Substitutions in a nanobody against a bacterial plasmid stabilization protein

The target is a bacterial plasmid stabilization protein, or possibly one domain of it: MYKIKIIPHAQKDLDQLEDRIFAKIKNEIINLSKNPRPYGAIKLSNEEGYRIKIEDYKVLYRINDKIKEIFIYRIEHRKEAYR

The starting nanobody, numbered sequentially rather than by an antibody scheme, is: QVQLVESGGGLVQAGGSLRLSCAASGLNLSFYYVAWFRRAPGKEREFVAAINSDGDITYYADSVKGRFTISRDHAKNTVSLQMNSLRPEDTAVYYCAADLVVTAAHVSKEEFYAYWGQGTRVTVSA

Folding the sequences together gives this model.
């Protein structure tokens, strides 16, 4: 089981979310603690990390397998309104 | 299989002190945000205090700031609430709650905590 760390920038991102979308996003982050590389996770090409999508949002995170930690570093609205 | 068990409740005179403890079995609290909520007779459950997984960030309801201190003991897998300068209005059943993901804007909302204890009663006499 991986420990979840949410860095200050991502904490601010989450704090701005309404309760409904916050609940959905936190549930997916919790699932990462059990499975850090789910089928929906995509390894980023332009930076170190992974993303998962929830509704119109993406969660950007990194995995440190050596210390079994997941670092959530950004939650952002998808820039293009497509699926 | 997961249990949170509160202890340390009781009857105390106004101005007195009490220390509550929340012990966990079936989960490692060092991964969890832990919060205390309370329910006074005839009222809804309200937020009291919370501590993050590492123990370096704490949150308090305005009504308890300066009087209550939340802390954790990783070795014992427990979280404690030291309650000083108690008042009759602190009379309530106190509940321990835990969740893996909580942030400042959401920390006081009971719906975001997955695990709950059964509560321990605190009565503060005038």
């Amino acid at each position: 089981m991986y420990k979840i760390k949410i860095i200050p920038h991502a904490q601010k991102d989450l704090d701005q979310l309404e309760d409904r979308i916050f609940a959905k996003i936190k549930n997916e982050i919790i699932n990462l603690s059990k499975n850090p590389r789910p089928y929906g996770a995509i390894k980023l090409s332009n930076e170190e990390g992974y993303r998962i999508k929830i509704e119109d949002y993406k969660v950007l995170y990194r995995i440190n397998d050596k210390i079994k930690e997941i670092f959530i570093y950004r939650i952002e609205h998808r820039k293009e309104a497509y699926r | 299989q997961v249990q949170l068990v509160e202890s340390g409740g009781g009857l105390v005179q106004a101005g007195g002190s009490l220390r509550l403890s929340c012990a966990a079995s079936g989960l490692n609290l060092s991964f969890y945000y832990v919060a205390w909520f309370r329910r006074a007779p005839g009222k809804e459950r309200e937020f009291v205090a919370a501590i993050n997984s590492d123990g370096d960030i704490t949150y308090y309801a305005d009504s308890v700031k300066g009087r209550f201190t939340i802390s954790r003991d990783h070795a014992k897998n427990t979280v404690s609430l030291q309650m000083n300068s108690l008042r009759p209005e602190d009379t309530a059943v106190y509940y321990c709650a835990a969740d893996l993901v909580v942030t400042a804007a959401h920390v006081s909302k009971e719906e975001f905590y997955a695990y709950w204890g059964q509560g321990t009663r605190v009565t503060v006499s005038a």

Every structure and binding outcome here is computed, and nothing is measured.

Step 1 makes the substitution Leu100→Gln in the binder's CDR3 loop, and predicted affinity rises. Like leucine, glutamine rests against target Met1 and Ile30, but its amide also forms a hydrogen bond with target Ser33. That polar contact may outweigh the loss of a backbone hydrogen bond between binder Val101 and target Lys26. This variant becomes the working design.

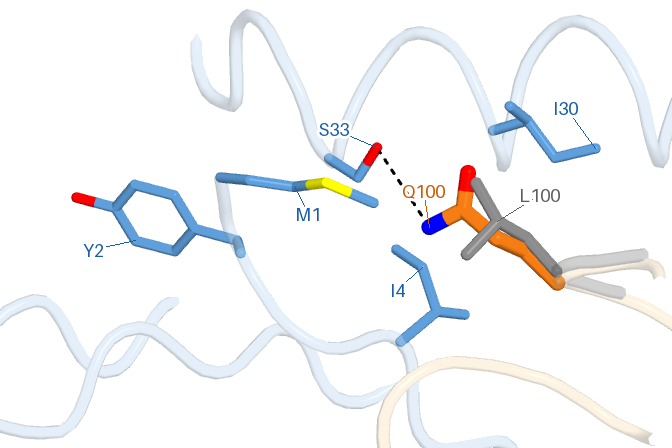
Leu100→Gln, with the old side chain in gray, the new one in orange, and target residues including Met1, Ile30 and Ser33 in blue. Dashes in these pictures mark polar contacts in a single prediction; the text goes by what most predictions agree on, which may be fewer bonds.

Step 2 tries Ser53→Arg in CDR2, which is predicted to destabilize the complex severely. Serine only grazes target Lys3. Arginine reaches the backbone of target Ile4 with a hydrogen bond, but binder Phe31, Asp54 and Gln100 lose their respective contacts with target Tyr2, Lys5 and Ile30. The long side chain probably disturbs the surrounding fit, and serine stays.

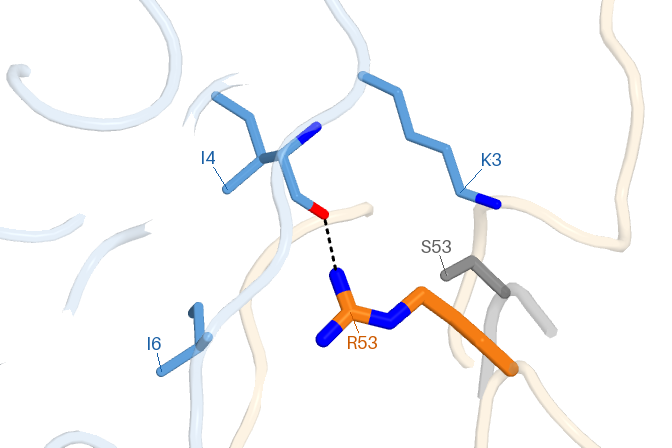
Ser53→Arg beside target Lys3, Ile4 and Ile6.

Step 3 combines Gln100→Phe and Lys109→His in CDR3, and the pair greatly underperforms in silico. It removes the amide that bonds to target Ser33 and the lysine that forms a salt bridge with target Asp19. The variant cannot be placed reliably on the target, so its contacts are unknown and neither substitution can be blamed alone. Both are dropped.

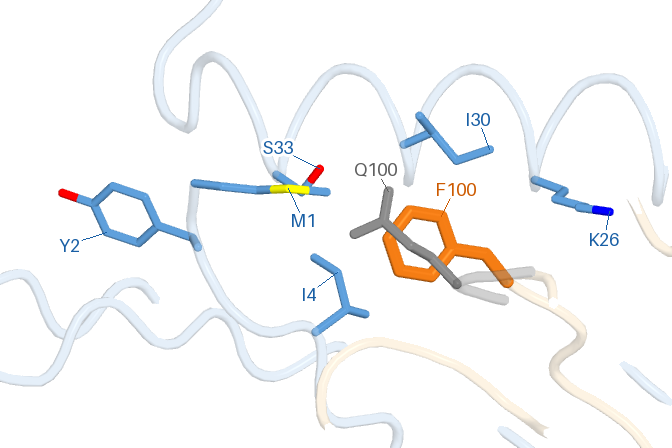
Gln100→Phe, shown with target Met1, Ile30, Ser33 and nearby residues.

With Asp99→Phe in CDR3, step 4 sees predicted affinity fall steeply. The aspartate forms a salt bridge with target Lys26, which an uncharged ring cannot reproduce. No dependable binding geometry emerges, suggesting that this charge pair helps position the loop or that the ring does not fit. Asp99 is retained.

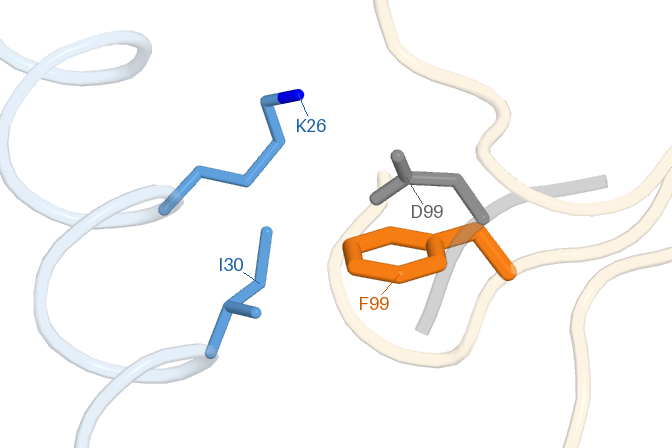
Asp99→Phe with target Lys26 and Ile30.

Step 5 pairs Tyr59→Phe in CDR2 with Ala104→Ile in CDR3, and the result is expected to be a weaker binder. Position 59 has no consistent target contact in either form. Isoleucine preserves the backbone hydrogen bond from position 104 to target Asp15, but binder His106 loses its hold on target Asp15 and Leu17. The branched side chain may shift the loop, though its effect is not isolated. Neither substitution is kept.

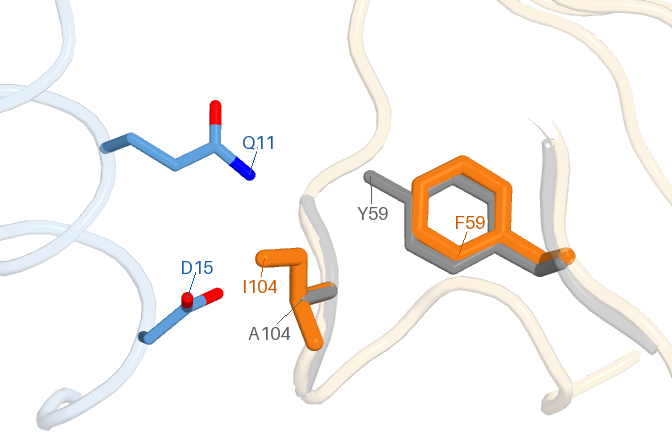
Ala104→Ile and Tyr59→Phe, with target Gln11 and Asp15.

In step 6, Ala105→Ser in CDR3 lowers predicted affinity. Serine keeps alanine's packing and backbone hydrogen bond with target Asp15, and adds hydrogen bonds to that residue's side chain and backbone. The contacts do not explain the decline, although the cost of stripping water from a hydroxyl is one possibility. Alanine remains.

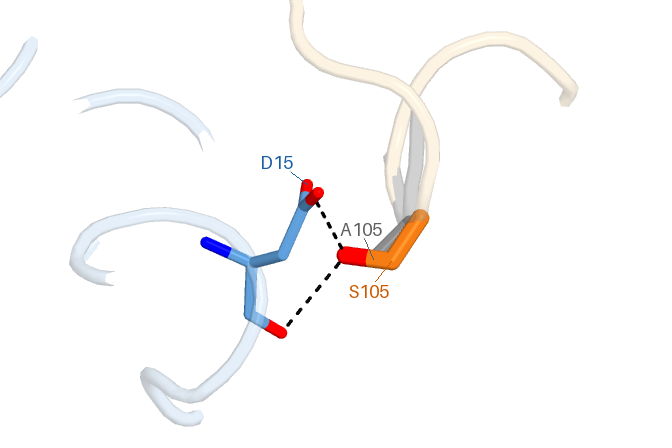
Ala105→Ser next to target Asp15.

Step 7 reverses a CDR3 charge with Glu111→Lys, which is predicted to stabilize the complex. Glutamate places a negative charge close to target Asp19, whereas lysine lies against that aspartate and forms a salt bridge. Turning repulsion into attraction is the likely benefit, and it comes even though binder Gln100 loses its hydrogen bond to target Ser33. Lys111 joins Gln100 in the working design.

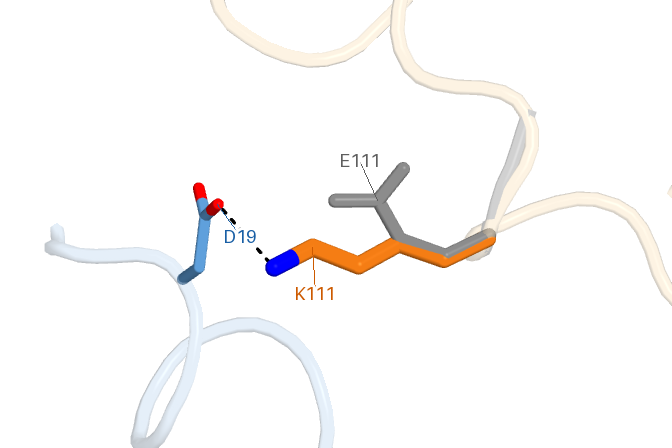
Glu111→Lys beside target Asp19.

Step 8 introduces Phe31→Tyr in CDR1, and predicted affinity is essentially unchanged. Either ring lies across Met1, Tyr2 and Lys3 at the target's N-terminus. The ring appears to do the work, with the hydroxyl finding no new partner, and the working design keeps phenylalanine.

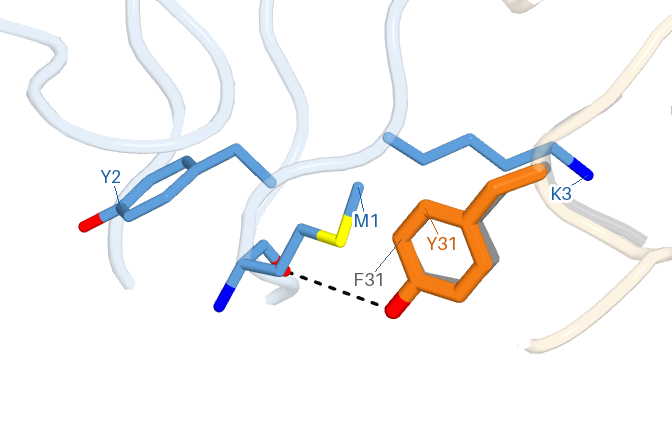
Phe31→Tyr with target Met1, Tyr2 and Lys3.

Step 9 makes the adjacent CDR3 substitutions Ala105→Tyr and His106→Leu, which together perform about as well as the working design in silico. Tyrosine still touches target Asp15 but lacks alanine's backbone hydrogen bond. Leucine retains histidine's contact with target Phe22 while giving up Asp15 and the Leu17 backbone. Elsewhere, binder Ala104 switches its backbone bond from target Asp15 to Gln11, and binder Phe112 gains one to target Lys26. Gains and losses seem to cancel, and the pair is not adopted.

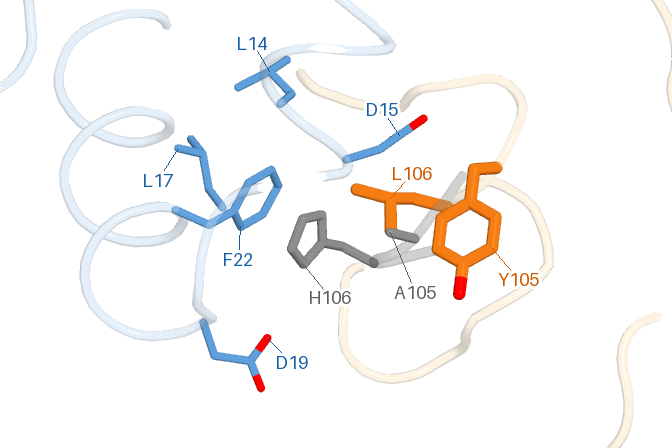
Ala105→Tyr and His106→Leu among target Leu14, Asp15, Leu17, Asp19 and Phe22.

In step 10, Phe31→Val in CDR1 comes with Lys109→Arg in CDR3, and predicted affinity falls. Valine reaches target Lys3 but no longer Met1 or Tyr2, and binder Ser30 loses its backbone hydrogen bond to that lysine. Arginine maintains the salt bridge to target Asp19 without lysine's close packing. Reduced coverage of the N-terminus is a plausible cause, but either substitution could contribute. Both are discarded.

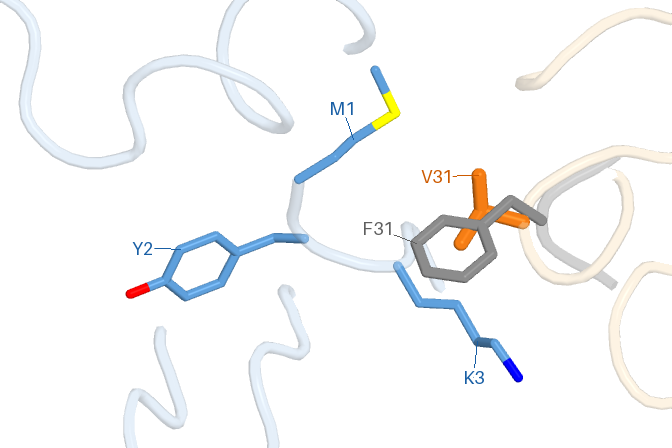
Phe31→Val near target Met1, Tyr2 and Lys3.

Step 11, Thr103→Phe in CDR3, underperforms in silico. Threonine sits against target Gln11 and Leu14 and forms a hydrogen bond with Asp15. Phenylalanine spreads further, onto target Ile6 and Phe22, but has no hydroxyl for that bond, and the backbone bond from binder Ala104 to target Asp15 disappears too. Wider nonpolar contact apparently fails to repay the polar losses, so threonine stays.

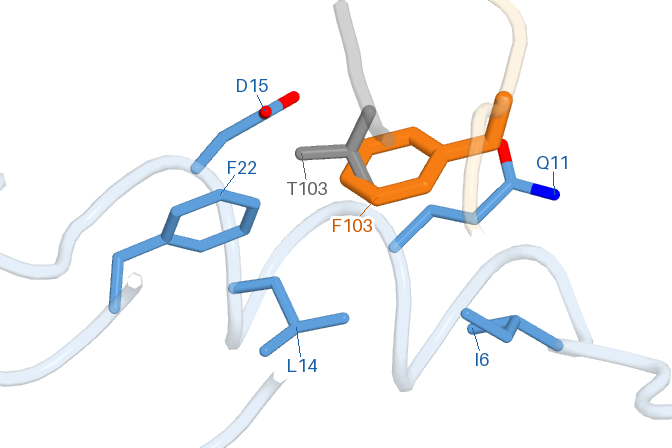
Thr103→Phe among target Ile6, Gln11, Leu14, Asp15 and Phe22.

For Phe112→Lys in CDR3, step 12 shows little change in predicted affinity. The ring covers Asp19, Phe22, Ala23 and Lys26 along a target helix. Lysine packs only against Phe22 but gains a backbone hydrogen bond to Lys26, while binder Gln100 recovers its bond to target Ser33. Such adjustments may offset the lost packing. Phe112 remains in the working design.

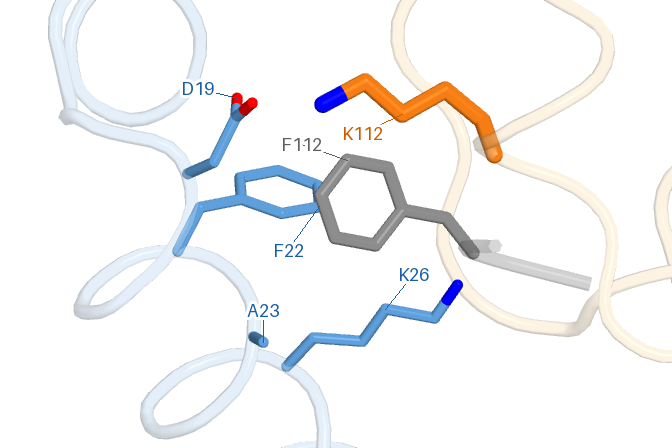
Phe112→Lys alongside target Asp19, Phe22, Ala23 and Lys26.

Step 13 removes a CDR3 side chain with Thr103→Gly, giving what is expected to be a weaker binder. Glycine only brushes target Gln11 and Asp15, losing the packing on Leu14 and the hydrogen bond to Asp15. Together with the phenylalanine result, this suggests that the site favors modest bulk carrying a hydroxyl. Threonine is kept.

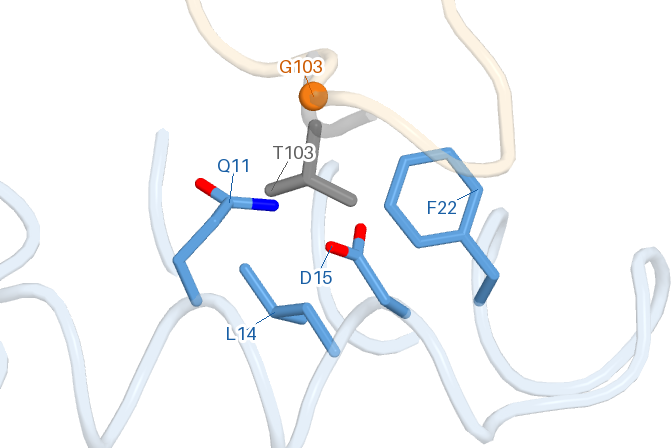
Thr103→Gly with target Gln11, Leu14, Asp15 and Phe22.

Step 14 brings Val101→Asp and His106→Tyr into CDR3, and predicted affinity falls sharply. Valine nestles among target Ile6, Lys26, Ile29 and Ile30, while histidine contacts target Asp15, Leu17 and Phe22. The variant's placement is too uncertain to assign new contacts. Burying a carboxylate among isoleucines would probably be costly, but the tyrosine may also be responsible. Neither is carried forward.

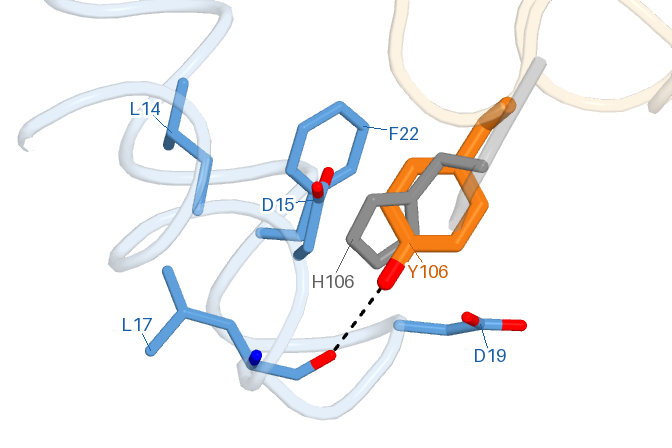
His106→Tyr, shown with target Asp15, Leu17, Phe22 and their neighbors.

Val102→Tyr, the CDR3 substitution of step 15, is predicted to destabilize the complex greatly. Valine has marginal contact with target Phe22, and tyrosine has equally slight contact with target Ile6. Binder Ser30 also loses its backbone bond to target Lys3. These small changes do not account for so large a drop, though the rigid ring may be hard to accommodate. The substitution is dropped.

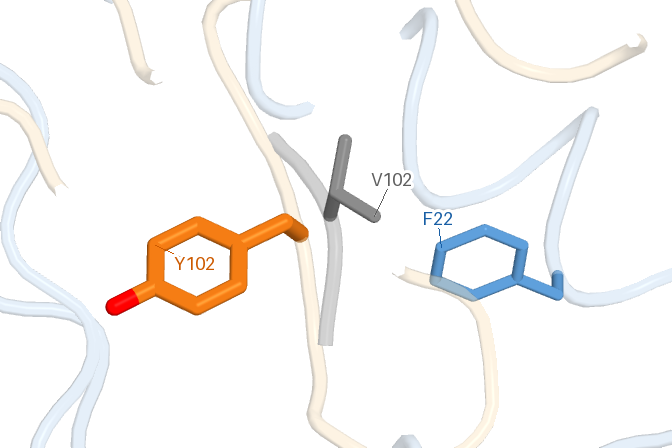
Val102→Tyr near target Phe22.

Step 16 tests Phe31→Gln in CDR1, and the variant underperforms in silico. Where the ring covers target Met1, Tyr2 and Lys3, glutamine merely skims Met1 and Lys3. The flanking binder residues Ser30 and Tyr32 also lose contacts there. As with valine, the missing aromatic face seems to loosen this part of CDR1, and Phe31 stays.

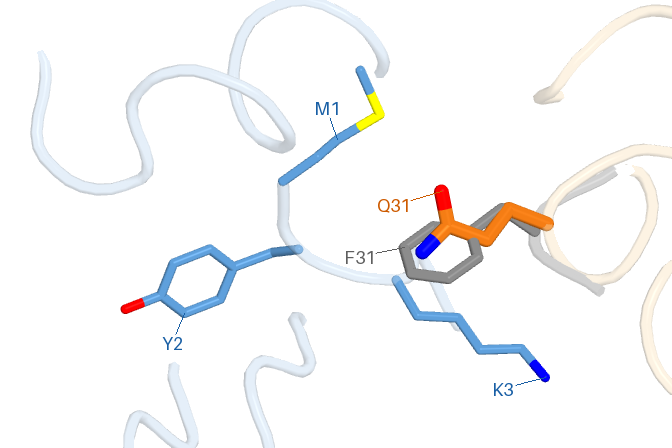
Phe31→Gln beside target Met1, Tyr2 and Lys3.

Step 17 combines Ile57→Thr in CDR2 with Val102→Leu in CDR3, and predicted affinity rises. Position 57 goes from a faint contact with target Gln11 to no persistent contact. Leucine, one carbon larger than valine, turns a glancing approach to target Phe22 into close packing. That hydrophobic contact is a plausible source of the gain, but neither substitution is tested alone. Both enter the working design.

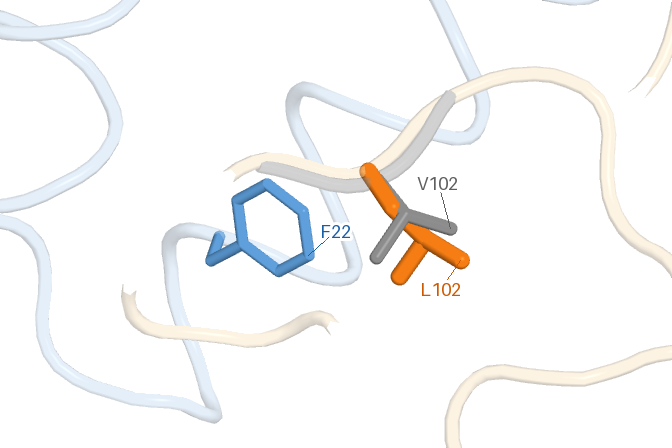
Val102→Leu near target Phe22.

In step 18, Ser53→Trp in CDR2 is expected to give a much weaker binder. Serine scarcely meets target Lys3, whereas tryptophan presses against target Lys5. However, target Lys3 loses both its backbone hydrogen bond with binder Ser30 and its salt bridge with binder Asp54, and binder Thr103 loses contact with target Gln11. As with arginine, bulk here appears to disrupt other contacts, so serine is retained.

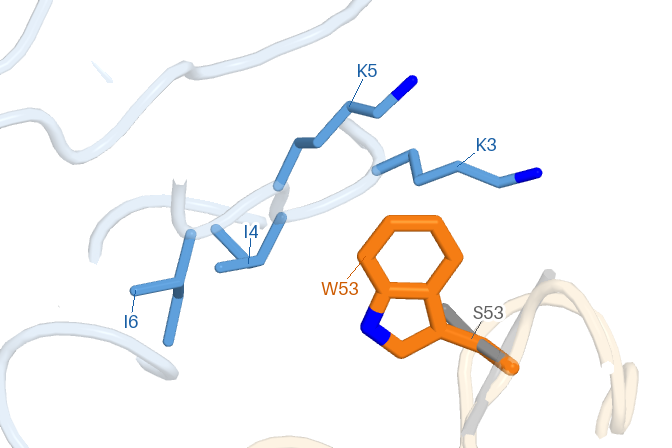
Ser53→Trp alongside target Lys3, Ile4, Lys5 and Ile6.

The best design overall is that of step 17, carrying Ile57→Thr, Leu100→Gln, Val102→Leu and Glu111→Lys. It far outperforms the starting nanobody in silico, and its interface is predicted with confidence. Its sequence is: QVQLVESGGGLVQAGGSLRLSCAASGLNLSFYYVAWFRRAPGKEREFVAAINSDGDTTYYADSVKGRFTISRDHAKNTVSLQMNSLRPEDTAVYYCAADQVLTAAHVSKEKFYAYWGQGTRVTVSA

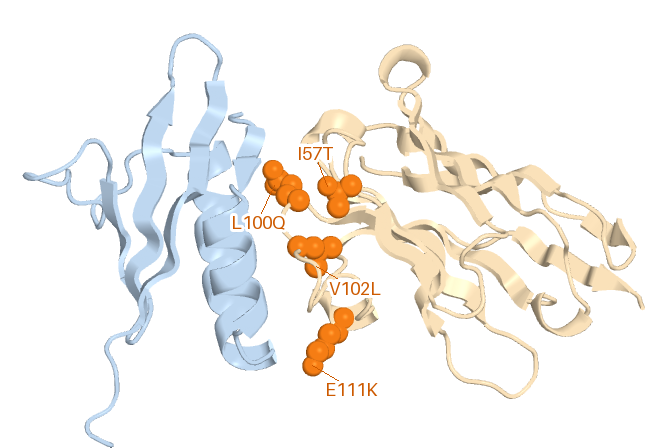
The whole final complex, with the target in pale blue, the binder in pale orange and the side chains that differ from the start as orange spheres.

The predictions favor a binder whose CDR3 complements the charges and nonpolar patches of the target's helices. Binder Asp99 supplies a negative charge for target Lys26, and binder Lys109 and Lys111 supply positive charges for target Asp19. Target Asp15 is held by the hydroxyl of binder Thr103 and the backbone of Ala104 and Ala105. Among the nonpolar contacts, binder Val101 suits target Ile29 and Ile30, with binder Gln100 alongside, while binder Leu102, His106 and Phe112 gather around target Phe22. Of these, His106 and Phe112 appear replaceable, although the evidence for His106 comes from a paired substitution.

At the target's N-terminus, the predictions favor an aromatic ring at binder position 31, either phenylalanine or tyrosine, and a small residue at position 53, next to the salt bridge from binder Asp54 to target Lys3. They disfavor bulky residues at binder position 53, aromatic rings at 99, 102 or 103, glycine at 103, serine at 105 and a negative charge at 111. An added contact is not enough by itself, since several variants gain one and still lose predicted affinity, often while existing hydrogen bonds or salt bridges break.